# Designing a minibinder against a DUF1905 protein

The target is a DUF1905 domain-containing protein from Actinomycetes, and the sequence used here may be just one domain of it.

Target sequence: MPATDKPVQEMDTTFTSQIETDGAFATFLTVPGSAELFGTRRPVKVGGTIDGHPFTATLMPSGEGPHWLPIKAALKKAVGKDKGDEVTVHLQQRLS

Starting binder, 82 residues: SIILNRVRARFKRKYTGPGVGTVIDLFLESVSDDIDADVATIRTTDGTAGLSDAEITNLILAKYDKTLKMIIDVYREDMANQ

Folding the sequences together gives this model.
């Protein structure tokens, strides 16, 4: 068994979402159906692309609904979009 | 940053329990850019530019506490249902 917490799981999920601002997160995406997809409401580490730009992030619980995907400043700059803009997300790996 | 480290320590004293420290770390990693931007704004705004690191830490704690508490509450509920 690997010495890490969990092995990397390959995945192939694509969705679109608008960039939002709420609470402590200046920029984030809602990940539709993520609680069912991952089988948990706990934080989940993922990797993939947003508009073709590679990223990793920790999906955070949103309280009542699906997880939120925080967008780091460098990624936001690379994608060149802001609040209200739609992006395409391709989730390629579950890292935890 | 000094502010982020102080915020982390203060939240870890406030919120305890199995796995909660890891949730705090993950949350702060996710908002670290936002916190850095908030600190920069506080330090360059005429009304708040003179605040000490301790005072800035208190402002950051106040801004981020509600969201963190919600995340911890969800995490604790999920653990209780195991």

The site consists mostly of target loops: D22 to A26, T40 to P43, P61 to G63, and K72. Strand residues T58, M60, W68 and P70 and helical A73 complete it. The binder meets this surface with its second and third helices.

All structures and binding effects here are model predictions, not experimental findings. Each mutant is built from and compared with the working design, meaning the best one so far.

## V74E/D78Q

V74E/D78Q is predicted to be strongly deleterious. Binder V74 packs against target R41, P61 and G63, and glutamate keeps only the latter two. Binder Q78 touches target R41 but gives up the aspartate's salt bridge to R42. Either the lost charge pair or a carboxylate in a nonpolar spot could be responsible.

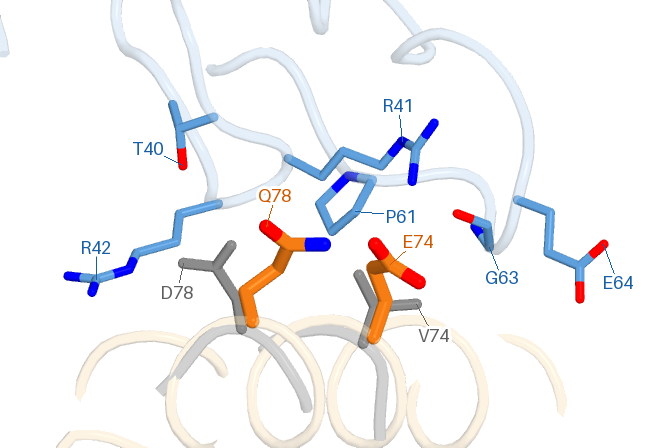
V74E/D78Q near target R41, R42, P61 and G63, with old side chains gray, new ones orange and target residues blue. Only one of the repeated predictions is pictured each time, with dashes for its possible hydrogen bonds; only those that persist from model to model count as bonds in the text.

## Y64R/Y75W

This pair is predicted to be neutral. Binder R64 keeps the tyrosine's contact with target A24 and adds a hydrogen bond to its backbone, while binder T67 loses its own bond there. W75 rests on target R42 as Y75 does. The working design stays as it is.

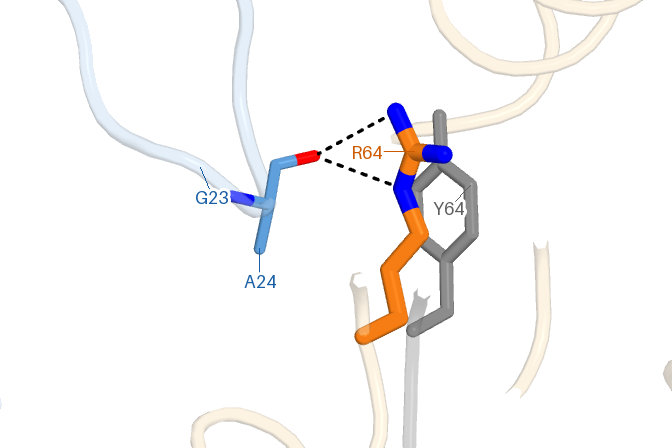
Y64R beside target G23 and A24.

## I71V/V74I/E77R

The triple mutant is predicted to be deleterious. Binder I71 reaches target F25, M60 and P61, whereas the shorter valine reaches only P61. I74 preserves the contacts of V74, and R77 gains a salt bridge to target E64. Thinner hydrophobic packing at 71 is the likeliest cost, though it is not tested alone.

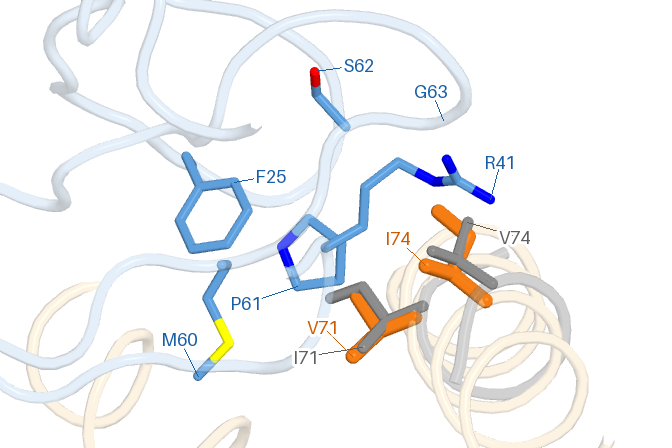
I71V and V74I among target F25, R41, M60 and P61.

## V74L

V74L alone is predicted to be deleterious. Leucine keeps target P61 but trades R41 and G63 for S62, and binder T67 loses its hydrogen bond to target A24. Both side chains are hydrophobic, so size or shape probably matters here.

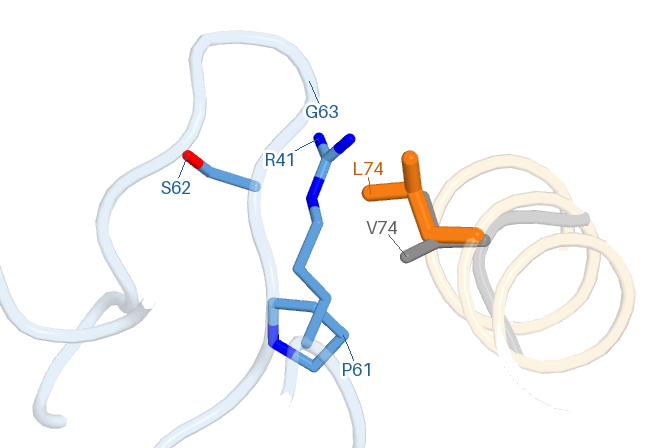
V74L with target R41, P61, S62 and G63.

## F27K/E77D

The prediction for F27K/E77D is strongly deleterious, and the model cannot place the binder reliably. Binder F27 normally sits against target A24, F25 and M60, a greasy patch ill suited to lysine. Binder E77 only grazes target R41, making position 27 the stronger suspect.

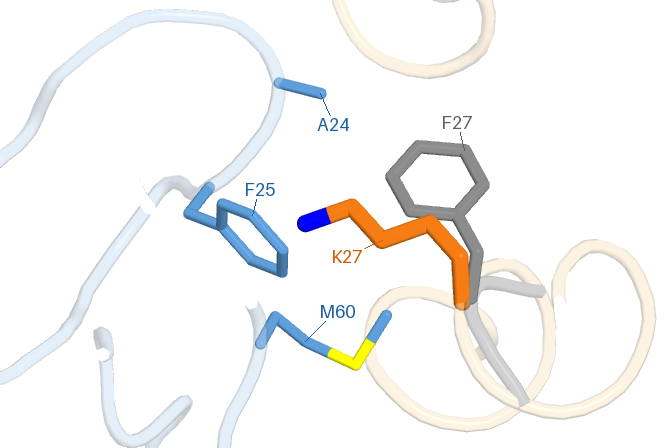
F27K laid onto the working design's pose, near target A24, F25 and M60.

## D33M/T67N/Q82M

Together these changes are predicted to be strongly deleterious, leaving no trustworthy complex. Binder D33 and T67 hydrogen-bond to the backbone of target A73 and A24, respectively, while Q82 is peripheral. Methionine cannot replace the aspartate's polar contact, and asparagine lacks threonine's methyl group for packing near target F25. Either could matter.

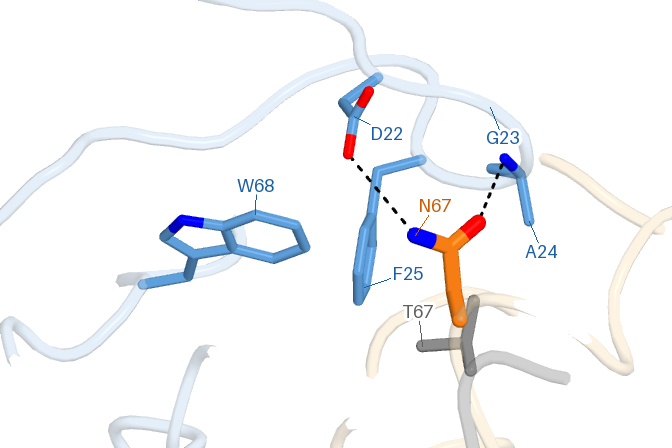
T67N beside target D22, A24, F25 and W68.

## F27E

This single change is predicted to be strongly deleterious, with the binding mode left uncertain. It replaces an aromatic ring with a carboxylate beside target F25 and M60. Taken with F27K, it suggests that this patch needs a nonpolar partner and accepts neither charge.

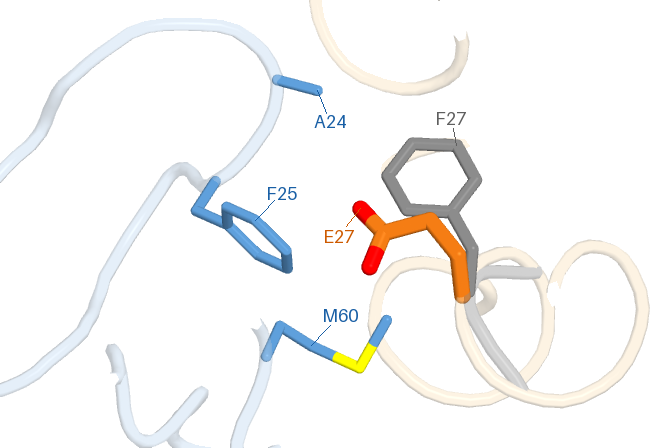
F27E overlaid on the working design's pose, with target A24, F25 and M60.

## I71Y

I71Y is also predicted to be strongly deleterious, and no dependable pose emerges. The isoleucine lies against target F25, M60 and P61, where a rigid ring with a polar hydroxyl may simply not fit.

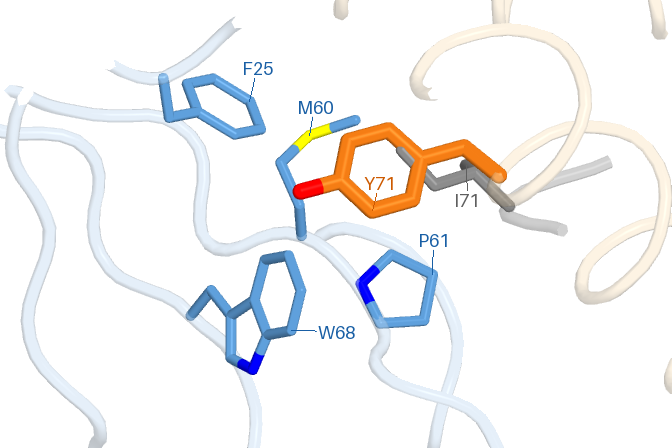
I71Y among target F25, M60, P61 and W68.

## V74A/Q82H

This mutant is predicted to be deleterious. Like leucine, binder A74 touches target P61 and S62 but misses R41, and H82 makes no lasting contact. Farther away, binder S32 and D33 let go of target K72 and A73. Alanine may underfill the site, although that does not readily explain the distant losses.

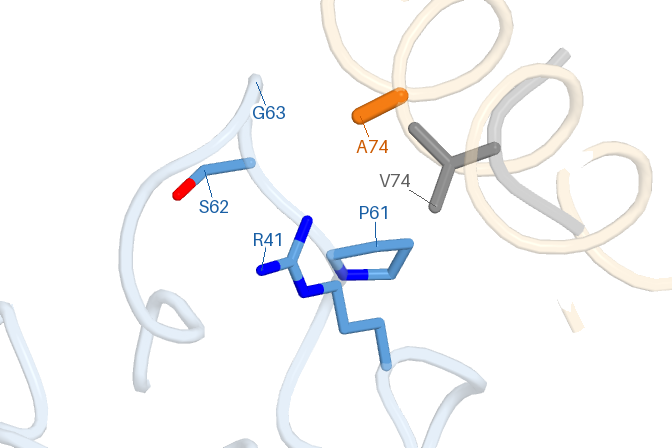
V74A near target R41, P61, S62 and G63.

## S30A/I71M

S30A/I71M is predicted to be beneficial and becomes the working design. Binder M71 retains target F25, M60 and P61 and extends to W68. A30 keeps the serine's contact with target P70 without a hydroxyl to bury, and binder L26 gains target M60.

A few contacts go, including the hydrogen bond from binder T67 to target A24. Flexible methionine plausibly fills space that valine cannot reach and tyrosine cannot fit, but the credit belongs to the pair.

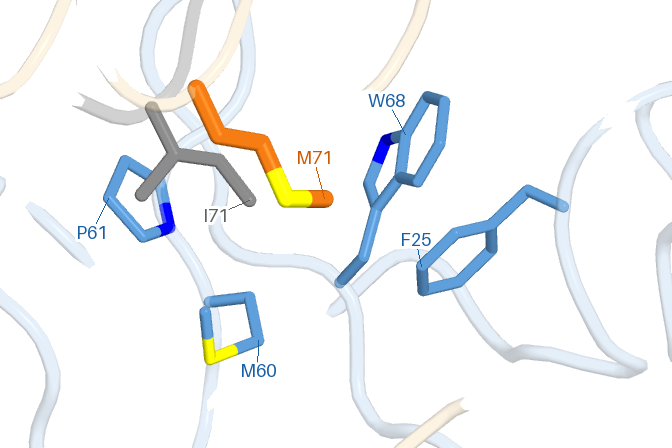
I71M with target F25, M60, P61 and W68.

## E29N/V31L/K63A

This combination is predicted to be strongly deleterious, with no convincing placement on the target. Binder E29 bonds to target K72 through its backbone, which asparagine could also do, and binder K63 only brushes target G23 and A24. Crowding of target F25 by the larger L31 is one possible cause.

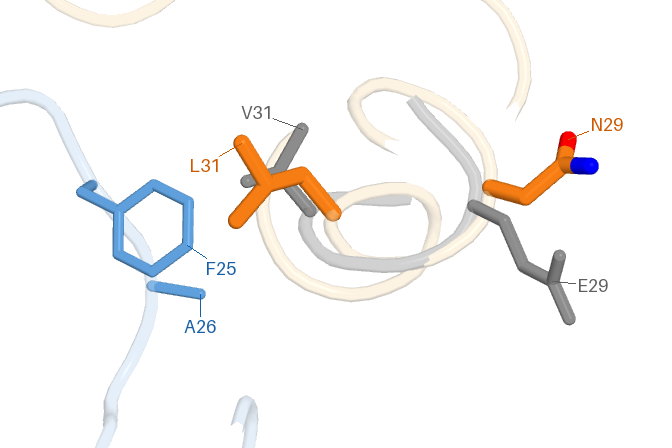
V31L and E29N laid onto the working design's pose, near target F25 and A26.

## L26F/M71R

L26F/M71R is predicted to be strongly deleterious, and the complex cannot be modelled with confidence. Arginine brings a charge to the position that packs against target F25, M60, P61 and W68. Phenylalanine adds bulk where leucine meets target P43, T58 and M60. The charge seems the likelier problem.

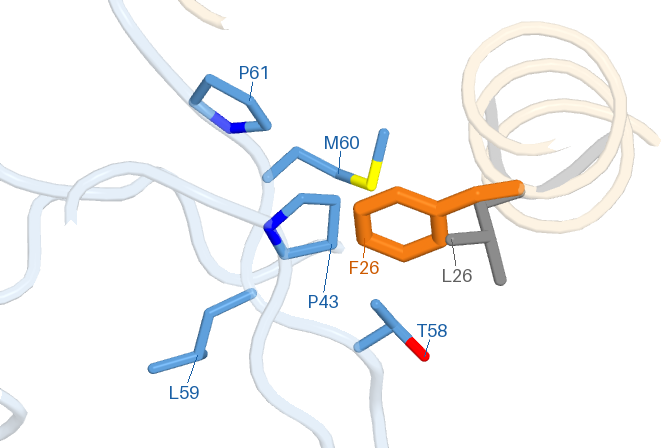
L26F superimposed on the working design's pose, beside target P43, T58 and M60.

## K63V/M70H

These two changes are predicted to be strongly deleterious, again without a reliable pose. Binder M70 lies across target S62, G63 and W68, a surface that the shorter, more polar histidine may cover poorly. Binder K63 makes little contact, but valine there could disfavor the helix.

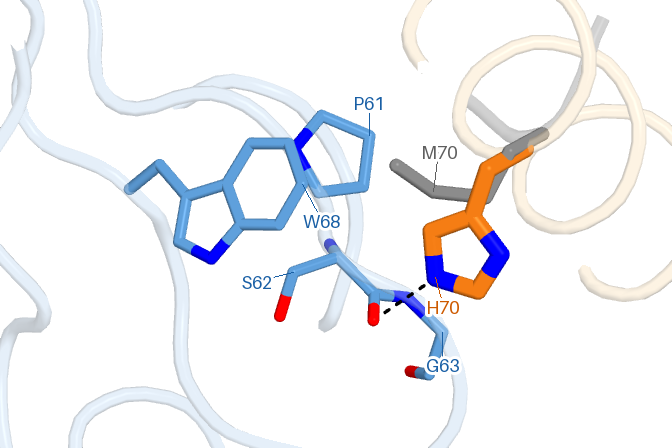
M70H near target P61, S62, G63 and W68.

## Y64K

Y64K is predicted to be beneficial and is carried forward. Lysine keeps the packing against target A24 and donates a hydrogen bond to its backbone, while binder K63 settles against target G23.

A flexible donor seems to suit this loop. Arginine makes the same contacts in the neutral Y64R/Y75W mutant, however, so the bond does not guarantee a gain. That mutant differs both in its second change and in its background.

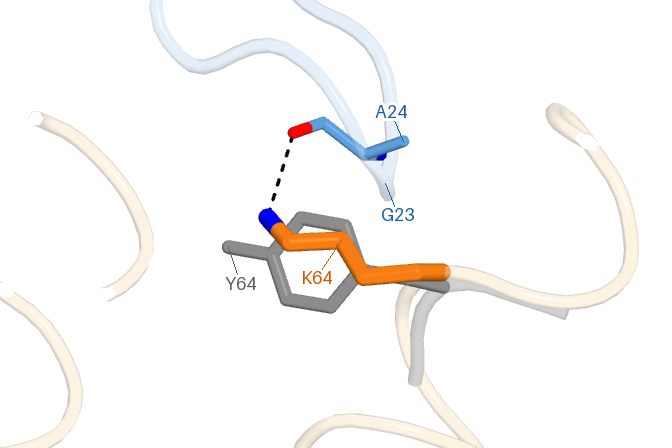
Y64K beside target G23 and A24.

## V31M

On its own, V31M is predicted to be strongly deleterious. Methionine still touches target F25 and even adds A26, so the contacts do not explain the drop. One inference, consistent with the V31L mutant, is that there is little room beyond a valine.

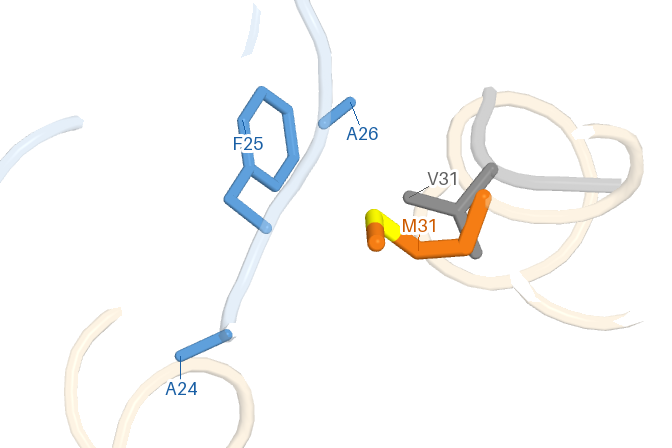
V31M with target A24, F25 and A26.

## D33Q/D34M

Replacing both aspartates is predicted to be strongly deleterious and leaves the binder's position unresolved. In the working design, binder D33 forms a salt bridge with target K72 and bonds to the backbone of A73, while binder D34 bonds to the backbone of target A26. Glutamine drops the charge, and methionine cannot supply a comparable hydrogen bond.

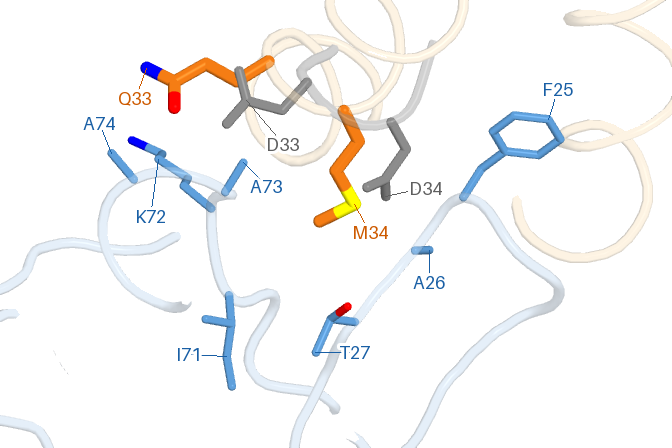
D33Q/D34M near target A26, K72 and A73.

## A30L/V31W/K64E

This mutant is predicted to be strongly deleterious, and it docks differently. Binder L30 leaves target F25 and P70 for P61 and G63, and W31 moves from target F25 to R42 and P61. Binder E64 abandons target A24 for a salt bridge with R42. The new contacts belong to a displaced binder, perhaps pushed aside by the bulk at 30 and 31.

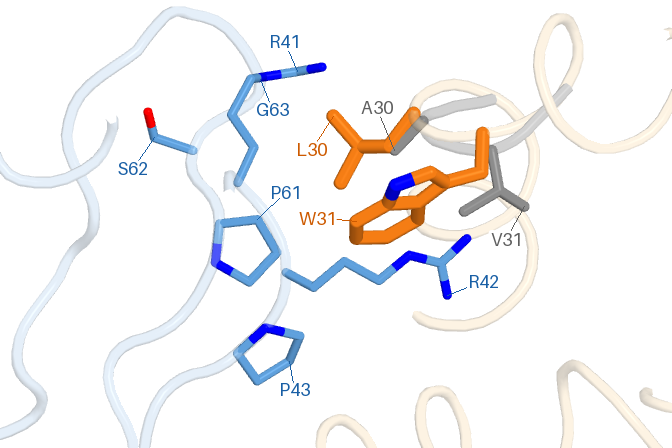
A30L/V31W near target R42, P61 and G63, with the old binder laid onto the new pose.

## S32D/V39I/D65E

The three changes together are predicted to be beneficial, giving a new working design. Binder D32 turns the serine's hydrogen bond with target K72 into a salt bridge. Neither 39 nor 65 holds a steady target contact before or after. The charge pair is the natural explanation, though effects within the binder cannot be excluded.

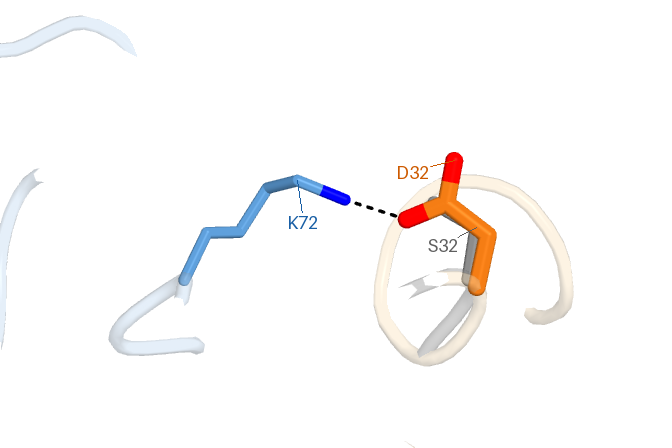
S32D facing target K72.

## L26Y/D33Q

L26Y/D33Q is predicted to be deleterious. Binder Y26 keeps target P43, T58 and M60 and adds K45. Q33 keeps the bond to the backbone of target A73, adds one to A74, and packs against K72 in place of A73. These contacts offer no clear reason for the decline, though extra bulk at 26 or lost negative charge near target K72 could contribute.

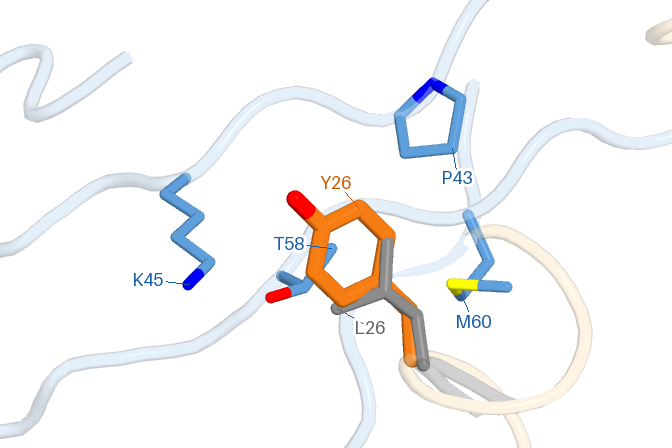
L26Y among target P43, K45, T58 and M60.

## The resulting design

The best design carries S30A/S32D/V39I/Y64K/D65E/I71M. It is predicted to be far better than the starting binder, and its interface is modelled with confidence.

Final sequence: SIILNRVRARFKRKYTGPGVGTVIDLFLEAVDDDIDADIATIRTTDGTAGLSDAEITNLILAKKEKTLKMMIDVYREDMANQ

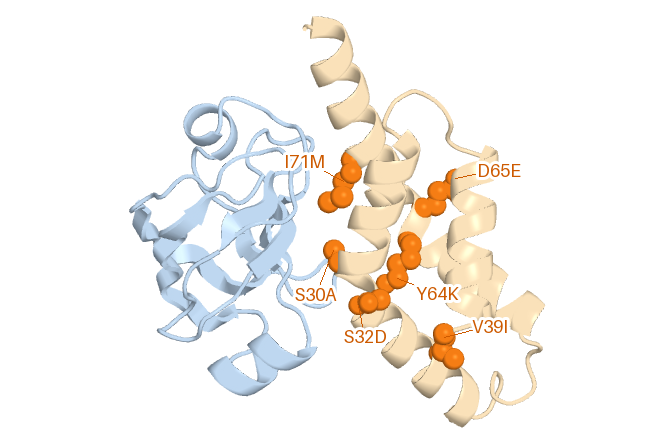
The final complex, with the target pale blue, the binder pale orange and the side chains that differ from the start as orange spheres.

## What this target wants from a binder

The predictions favor a closely fitted hydrophobic center over target F25, M60, P61 and W68. On the binder, that means phenylalanine at 27, flexible methionines at 70 and 71, and small side chains at 30 and 31. Leucine at 26 covers target P43, T58 and M60, and valine is the preferred fit at 74, beside target R41 and P61.

Around that center, they favor polar partners for the target's charges and exposed backbone. Binder D32 pairs with target K72, and binder D78 with target R42, against which binder Y75 also packs. Binder D33, D34 and K64 bond to the backbone of target A73, A26 and A24, respectively, and binder T67 bonds to target D22.

The clearest things to avoid, each seen in a single change, are glutamate at 27, tyrosine at 71, methionine at 31 and leucine at 74. Combined changes argue more tentatively against positive charge at 27 or 71, aromatic rings at 26, and removing the aspartates at 33, 34 or 78. Extra contacts alone are a poor guide, since mutants that gain them can still be predicted to bind less well.